Engineer: The target is the sulfurtransferase TusA from Alphaproteobacteria: MNPVRYDLRGLKCPLPVMKTRRKLAAMTSGTLVLVDTSDPMAVIDMPHFCNEDGHELVATEKTEDGHRFLIRKR

The starting nanobody, numbered sequentially like the target: EVQLVESGGGLVQAGGSLRLSCVASGITDANRAMAWYRQPPGNERDWVATIFGEKTYYADSVKGRFTVSRDNAKNTLYLQMNSLEPEDTATYYCWDFRDLIWGQGTLVTVSS

Predicted complex (target, then binder):
Amino acid sequence: MNPVRYDLRGLKCPLPVMKTRRKLAAMTSGTLVLVDTSDPMAVIDMPHFCNEDGHELVATEKTEDGHRFLIRKR
Amino acid sequence: EVQLVESGGGLVQAGGSLRLSCVASGITDANRAMAWYRQPPGNERDWVATIFGEKTYYADSVKGRFTVSRDNAKNTLYLQMNSLEPEDTATYYCWDFRDLIWGQGTLVTVSS
């Protein structure tokens, strides 16, 4: 299936991690989610969140407005 | 803007191998994350593999049989598919994660 796109641009710490955690909790294992962020702290917070919750951070890309993360729910 | 063109699809017997290519134009950063997806007939597009820098990731259904790789000098992404099964029949798409660009796809048919 196509990655679920979740646009969290405009949100500030702690909201991008909190909303991503909630989104992933509702999904089945192995599902990929694409998360867009604009908060500068997300580049630090999102990898930490994935490590804490046991999810796989598959890719990170810098975008025009911030960063984009590809996360595989484990 | 990045444009992606897949090739290498075709008809192959079960147990066979194919190598798919995805030539990317307009790329200036060879480290961007890229992926292969596939769409079996009558089904949704499924993730197959991702390459990001030197790291590779695979769907469980293809792990051990498929290998994703990249030749940065040629701006080309590859998918080596070994031990093909009829269930691998699909249109295979190249995908650029940075710009969310899809290729047009290349059809792979695996016959028994």
């Amino acid at each position: 299936m196509n990655p679920v796109r979740y646009d969290l641009r405009g949100l500030k710490c702690p909201l991008p991690v909190m909303k991503t955690r909630r989104k992933l909790a509702a999904m089945t294992s192995g599902t990929l989610v694409l998360v867009d962020t604009s908060d500068p702290m997300a580049v630090i917070d999102m990898p930490h969140f994935c490590n804490e919750d046991g999810h796989e951070l598959v890719a990170t890309e810098k975008t025009e407005d911030g960063h984009r993360f590809l996360i595989r729910k484990r | 803007e990045v444009q992606l063109v897949e090739s290498g699809g075709g008809l192959v017997q079960a147990g066979g191998s194919l190598r798919l290519s995805c030539v990317a134009s307009g790329i200036t950063d060879a480290n961007r994350a890229m992926a292969w997806y596939r769409q079996p007939p009558g089904n949704e597009r499924d993730w197959v593999a991702t390459i990001f820098g030197e790291k590779t990731y695979y769907a469980d259904s293809v792990k051990g049989r498929f290998t994703v790789s990249r030749d940065n000098a040629k701006n080309t992404l590859y998918l080596q598919m070994n031990s093909l099964e009829p269930e691998d029949t699909a249109t295979y798409y190249c995908w650029d994660f940075r710009d969310l660009i899809w290729g047009q796809g290349t059809l792979v048919t695996v016959s028994s």

Analyst: All structures and outcomes here are computed predictions, judged at the binding interface rather than measured.

Engineer: What do the binder mutations A30→S in CDR1 and G53→S in CDR2 do?

Analyst: Neither original residue touches the target consistently. The mutant scores below the starting design and has no reliable pose. Altered loop shape could be responsible, but the contacts offer no explanation.

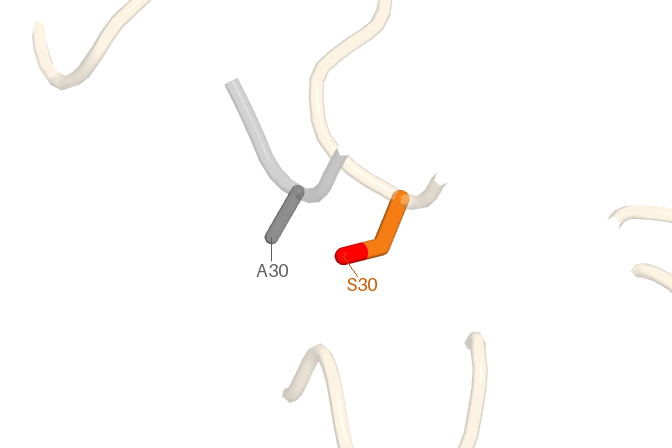
A30→S, with no target residue near enough to draw; close-ups show old side chains gray, new ones orange and target residues blue. Each close-up shows one of several predicted models, with close polar atoms joined by dashes; a bond that most other predictions lack is treated as absent in the text.

Engineer: And D99→N in CDR3, where the aspartate grazes target R68?

Analyst: It scores below the start, with no dependable placement. That faint contact does little to explain why.

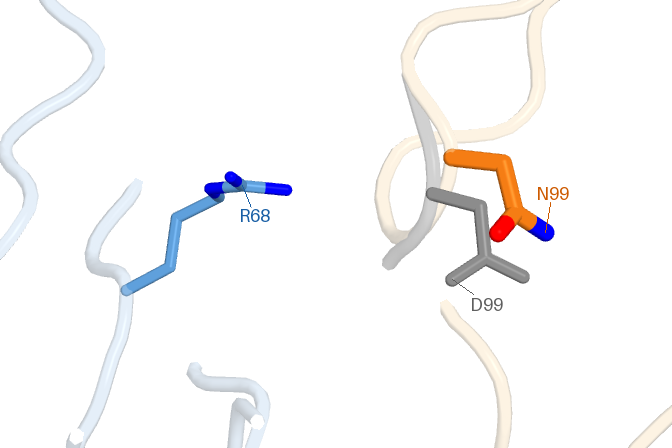
D99→N beside target R68.

Engineer: Y57 in CDR2 rests against target E56 and V58. What about Y57→L?

Analyst: This scores below the start, and its pose is uncertain. Leucine is entirely nonpolar, which may suit the neighboring glutamate poorly.

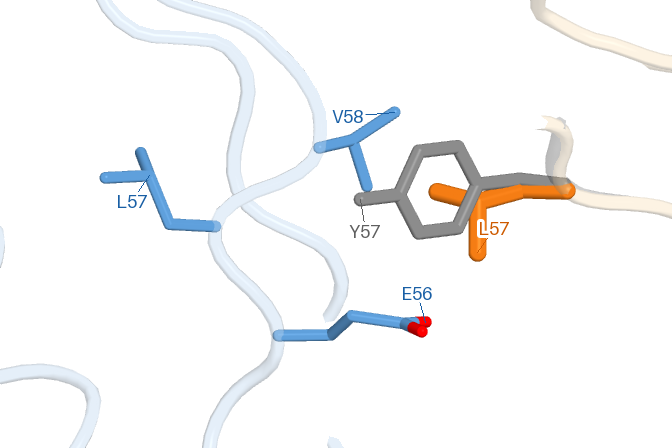
Y57→L overlaid on the earlier pose, with target E56, L57 and V58.

Engineer: And Y57→N at the same spot?

Analyst: It scores about level, so the start remains the working design. Asparagine only brushes E56 and V58, while binder K55 gains a hydrogen bond to the target's L57 backbone. The ring seems dispensable.

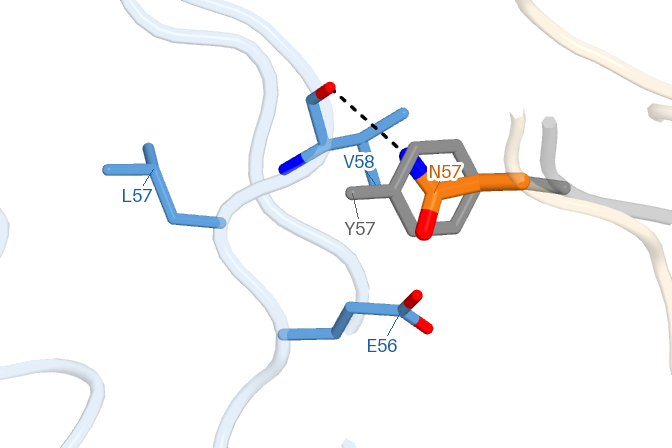
Y57→N near target E56, L57 and V58.

Engineer: How about F52→E in CDR2 with F97→W in CDR3?

Analyst: F52 lies against target A59 and T60, and F97 against target L34, A59 to E61, and R68 to L70. The pair scores below the working design, without a settled pose. Added negative charge near target E61 or extra bulk at 97 could be the cause.

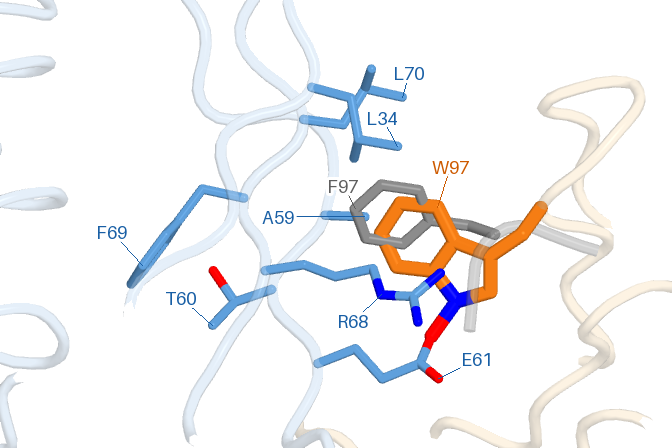
F97→W among target L34, E61, R68 and L70.

Engineer: What if Y57→S and F97→V replace those two rings instead?

Analyst: The mutant scores far above the start and becomes the working design. S57 hydrogen-bonds to target E56. V97 touches less than phenylalanine did, but rests on target E61 and makes a backbone hydrogen bond to R68. Smaller side chains may let these polar contacts form, though neither mutation can take the credit alone.

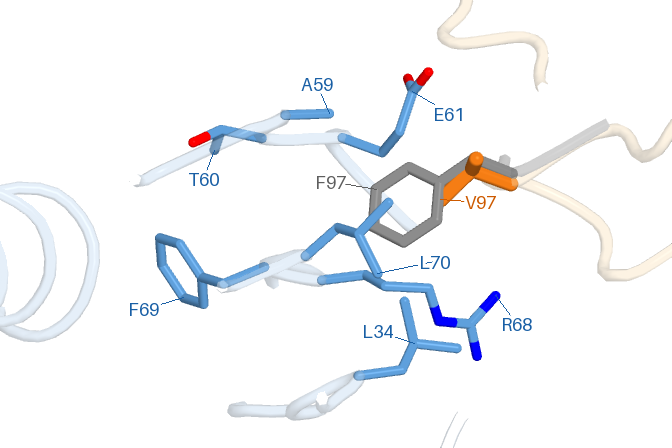
F97→V among target L34, E61, R68 and L70.

Engineer: In CDR2, T50 sits on target V58, and S57 has its bond to E56. What follows from T50→R with S57→W?

Analyst: That scores far below the working design, and no convincing pose emerges. Both replacements are large and may crowd the target strand, and tryptophan removes the serine hydroxyl.

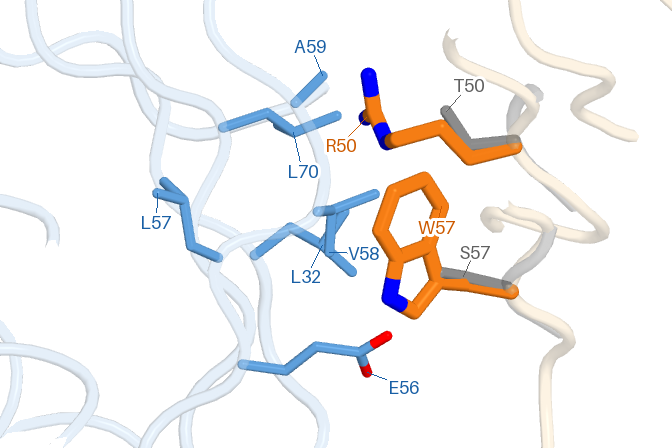
T50→R and S57→W overlaid on the earlier pose, near target E56, V58 and A59.

Engineer: Take G53→S with V97→F. G53 makes no lasting contact, while V97 engages target E61 and R68.

Analyst: Together they score below the working design. S53 stays clear of the target. F97 regains broad packing, including target L34 and L70, but lacks the backbone bond to R68, which may matter more.

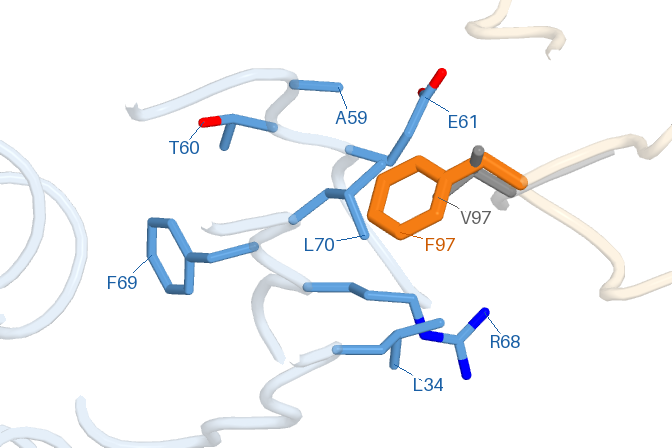
V97→F among target L34, E61, R68 and L70.

Engineer: What about F52→R and Y58→R in CDR2?

Analyst: F52 leans on target A59 and T60, and binder Y58 makes a backbone hydrogen bond to target R72. The mutant scores below the working design. R52 touches A59 and bonds to the T60 backbone, but R58 only skims R72. Losing that bond while bringing like charges together may outweigh any gain.

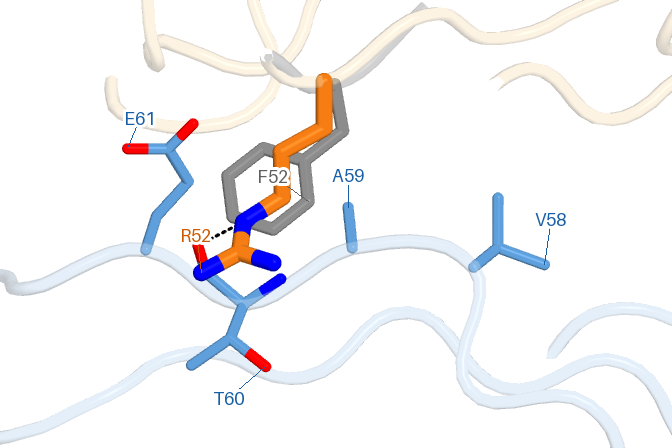
F52→R facing target A59, T60 and E61.

Engineer: And F52→G with V97→F, changing the residues on target A59 and T60 and on E61 and R68?

Analyst: This combination scores below the working design. G52 loses touch with the target, and F97 again packs widely without the R68 bond. Either loss could contribute.

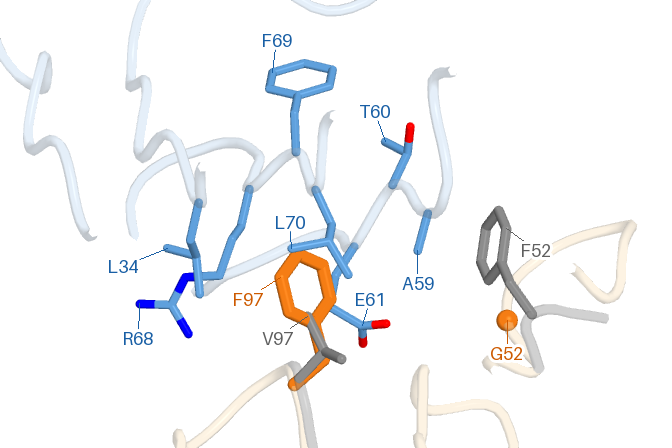
V97→F and F52→G near target A59, T60, E61 and R68.

Engineer: What does F52→Q alone do, where the ring meets target A59 and T60?

Analyst: It scores above the working design and takes its place. Glutamine keeps the A59 contact and adds a hydrogen bond to the T60 backbone. Its amide probably satisfies an exposed backbone group on that strand, which phenylalanine cannot do.

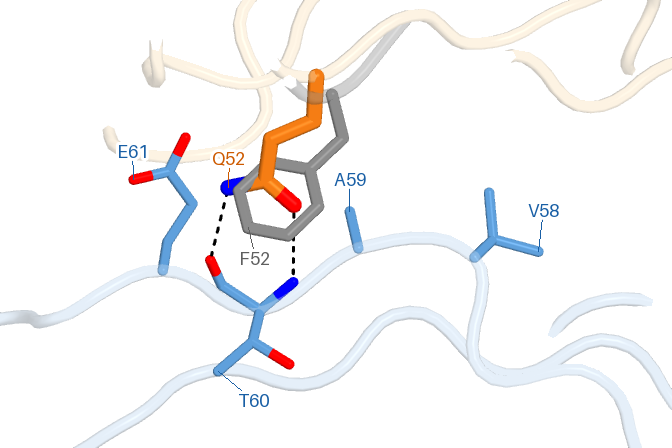
F52→Q facing target A59, T60 and E61.

Engineer: From there, how does Q52→R fare with A59→S in the binder's CDR2?

Analyst: Q52 holds target A59 and T60, while the binder's own A59 just reaches target R72. The pair scores far below the working design. R52 keeps the T60 bond, but S59 makes no regular contact, and binder V97 loses its backbone bond to target R68. The mutations may shift the fit enough to disturb CDR3.

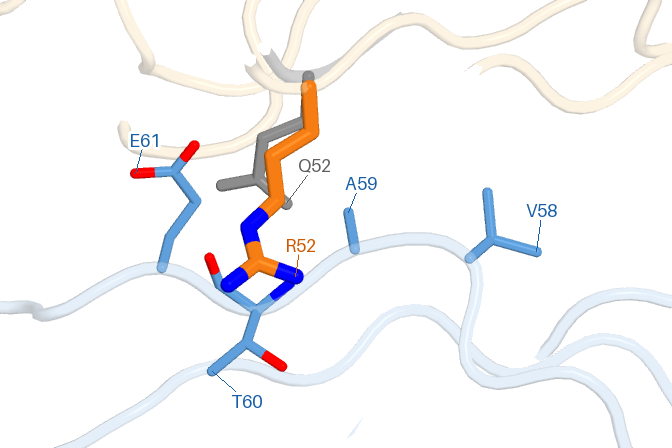
Q52→R facing target A59, T60 and E61.

Engineer: N31 in CDR1 lightly touches target E61, and Q52 bonds to target T60. What about N31→P with Q52→G?

Analyst: The result scores below the working design. Neither new residue stays in contact, although binder K55 gains a salt bridge to target E56. That apparently cannot offset the missing glutamine, the proline's backbone constraint, or both.

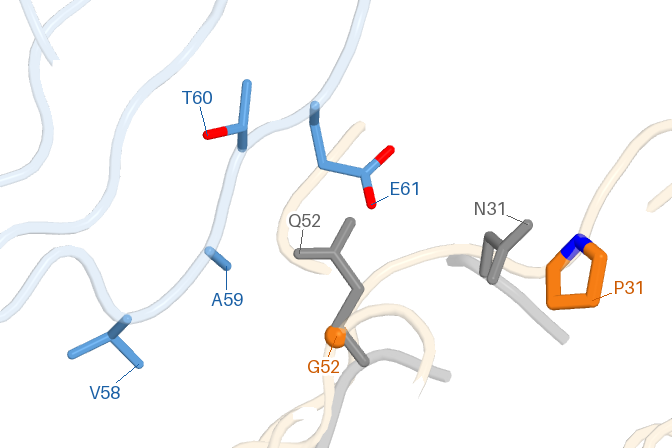
Q52→G and N31→P near target A59, T60 and E61.

Engineer: And A33→S in CDR1 with L100→I in CDR3?

Analyst: A33 nestles against target E61 with a backbone hydrogen bond, and L100 contacts target R5 and R68. This mutant scores far below the working design. S33 adds another bond to E61 and I100 also reaches target L34, yet binder V97's bond to R68 disappears. The added contacts may come at the cost of CDR3's alignment.

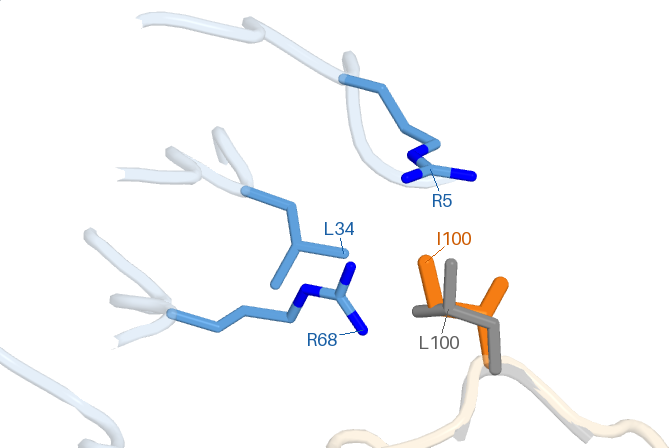
L100→I beside target R5, L34 and R68.

Engineer: What happens with R98→K and D99→S in CDR3?

Analyst: R98 packs against target E61, forms a salt bridge with it and makes a backbone bond to target R68, which D99 hardly reaches. The mutant scores above the working design and replaces it. K98 keeps the packing and backbone bond without the salt bridge, and S99 remains peripheral. The bridge therefore seems unnecessary, but the contacts do not explain the gain or assign it to either mutation.

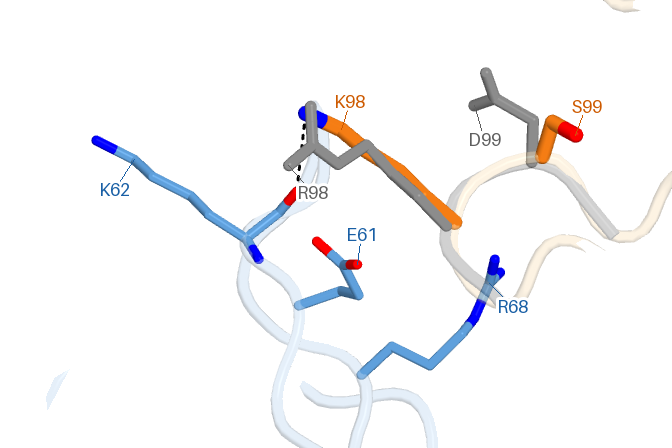
R98→K and D99→S near target E61, K62 and R68.

Engineer: What about Q52→I, where glutamine touches target A59 and bonds to T60?

Analyst: On its own, it scores far below the working design. Isoleucine still contacts A59, but its side chain cannot hydrogen-bond, which suggests that the T60 backbone wants a polar partner.

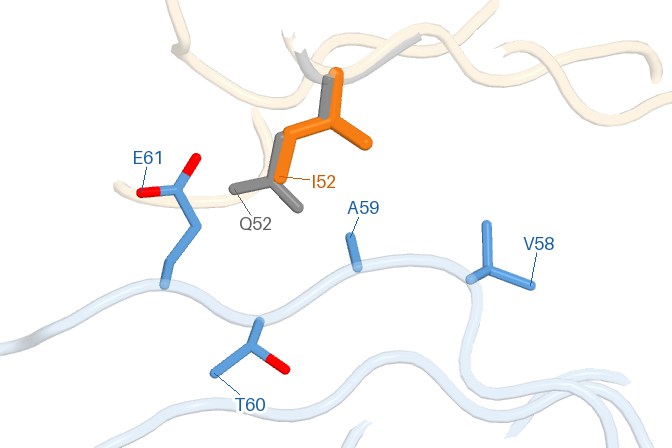
Q52→I facing target A59, T60 and E61.

Engineer: And A33→R, at the alanine that packs against and bonds to target E61?

Analyst: It scores far below the working design, with no trustworthy pose. Although arginine complements glutamate's charge, there is probably too little room for it here.

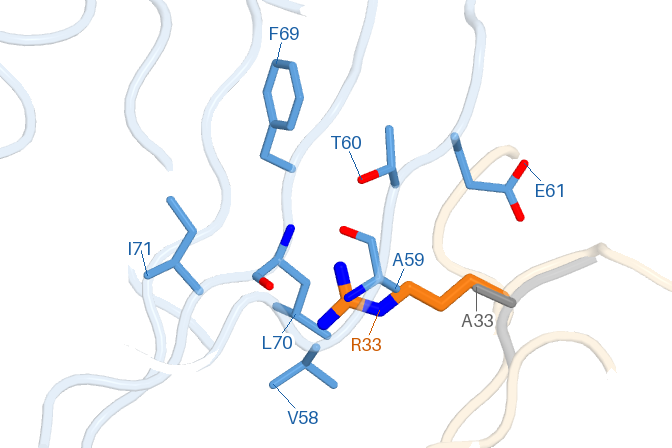
A33→R overlaid on the earlier pose, near target A59, T60, E61 and L70.

Engineer: Which design is best overall?

Analyst: The one carrying F52→Q, Y57→S, F97→V, R98→K and D99→S. It scores far above the start, with a confidently predicted interface.

Its sequence is: EVQLVESGGGLVQAGGSLRLSCVASGITDANRAMAWYRQPPGNERDWVATIQGEKTSYADSVKGRFTVSRDNAKNTLYLQMNSLEPEDTATYYCWDVKSLIWGQGTLVTVSS

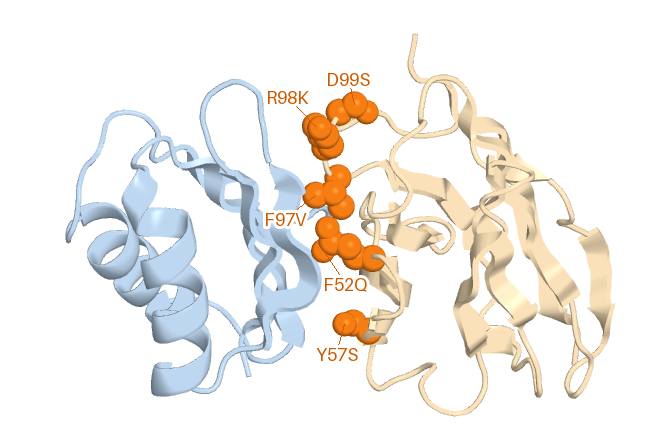
The final complex, with the target pale blue, the binder pale orange and side chains that differ from the start as orange spheres.

Engineer: So what does this target want from a binder?

Analyst: The predictions favor well-placed hydrogen bonds along its strands. At binder position 52, that means a neutral polar side chain reaching the target's T60 backbone. Serine at 57 bonds to target E56, and valine at 97 allows a backbone bond to target R68, although their benefit appears only as a pair. K98 also bonds to R68, while compact A33 and T50 fit against target E61 and V58.

The unchanged remainder supplies much of the modelled interface. Binder Y37 and W95 cover target P3, W47 packs against target L32 and R72, R45 and D46 bond to the target's N-terminal backbone, and D60 forms a salt bridge with R72.

The predictions argue against isoleucine at 52, leucine at 57 and arginine at 33. Less certainly, because they come in paired mutations, they also disfavor glycine or charge at 52, large aromatics at 97, and arginine at 50 with tryptophan at 57. Extra contacts are not favored when they come with the loss of V97's backbone bond to target R68.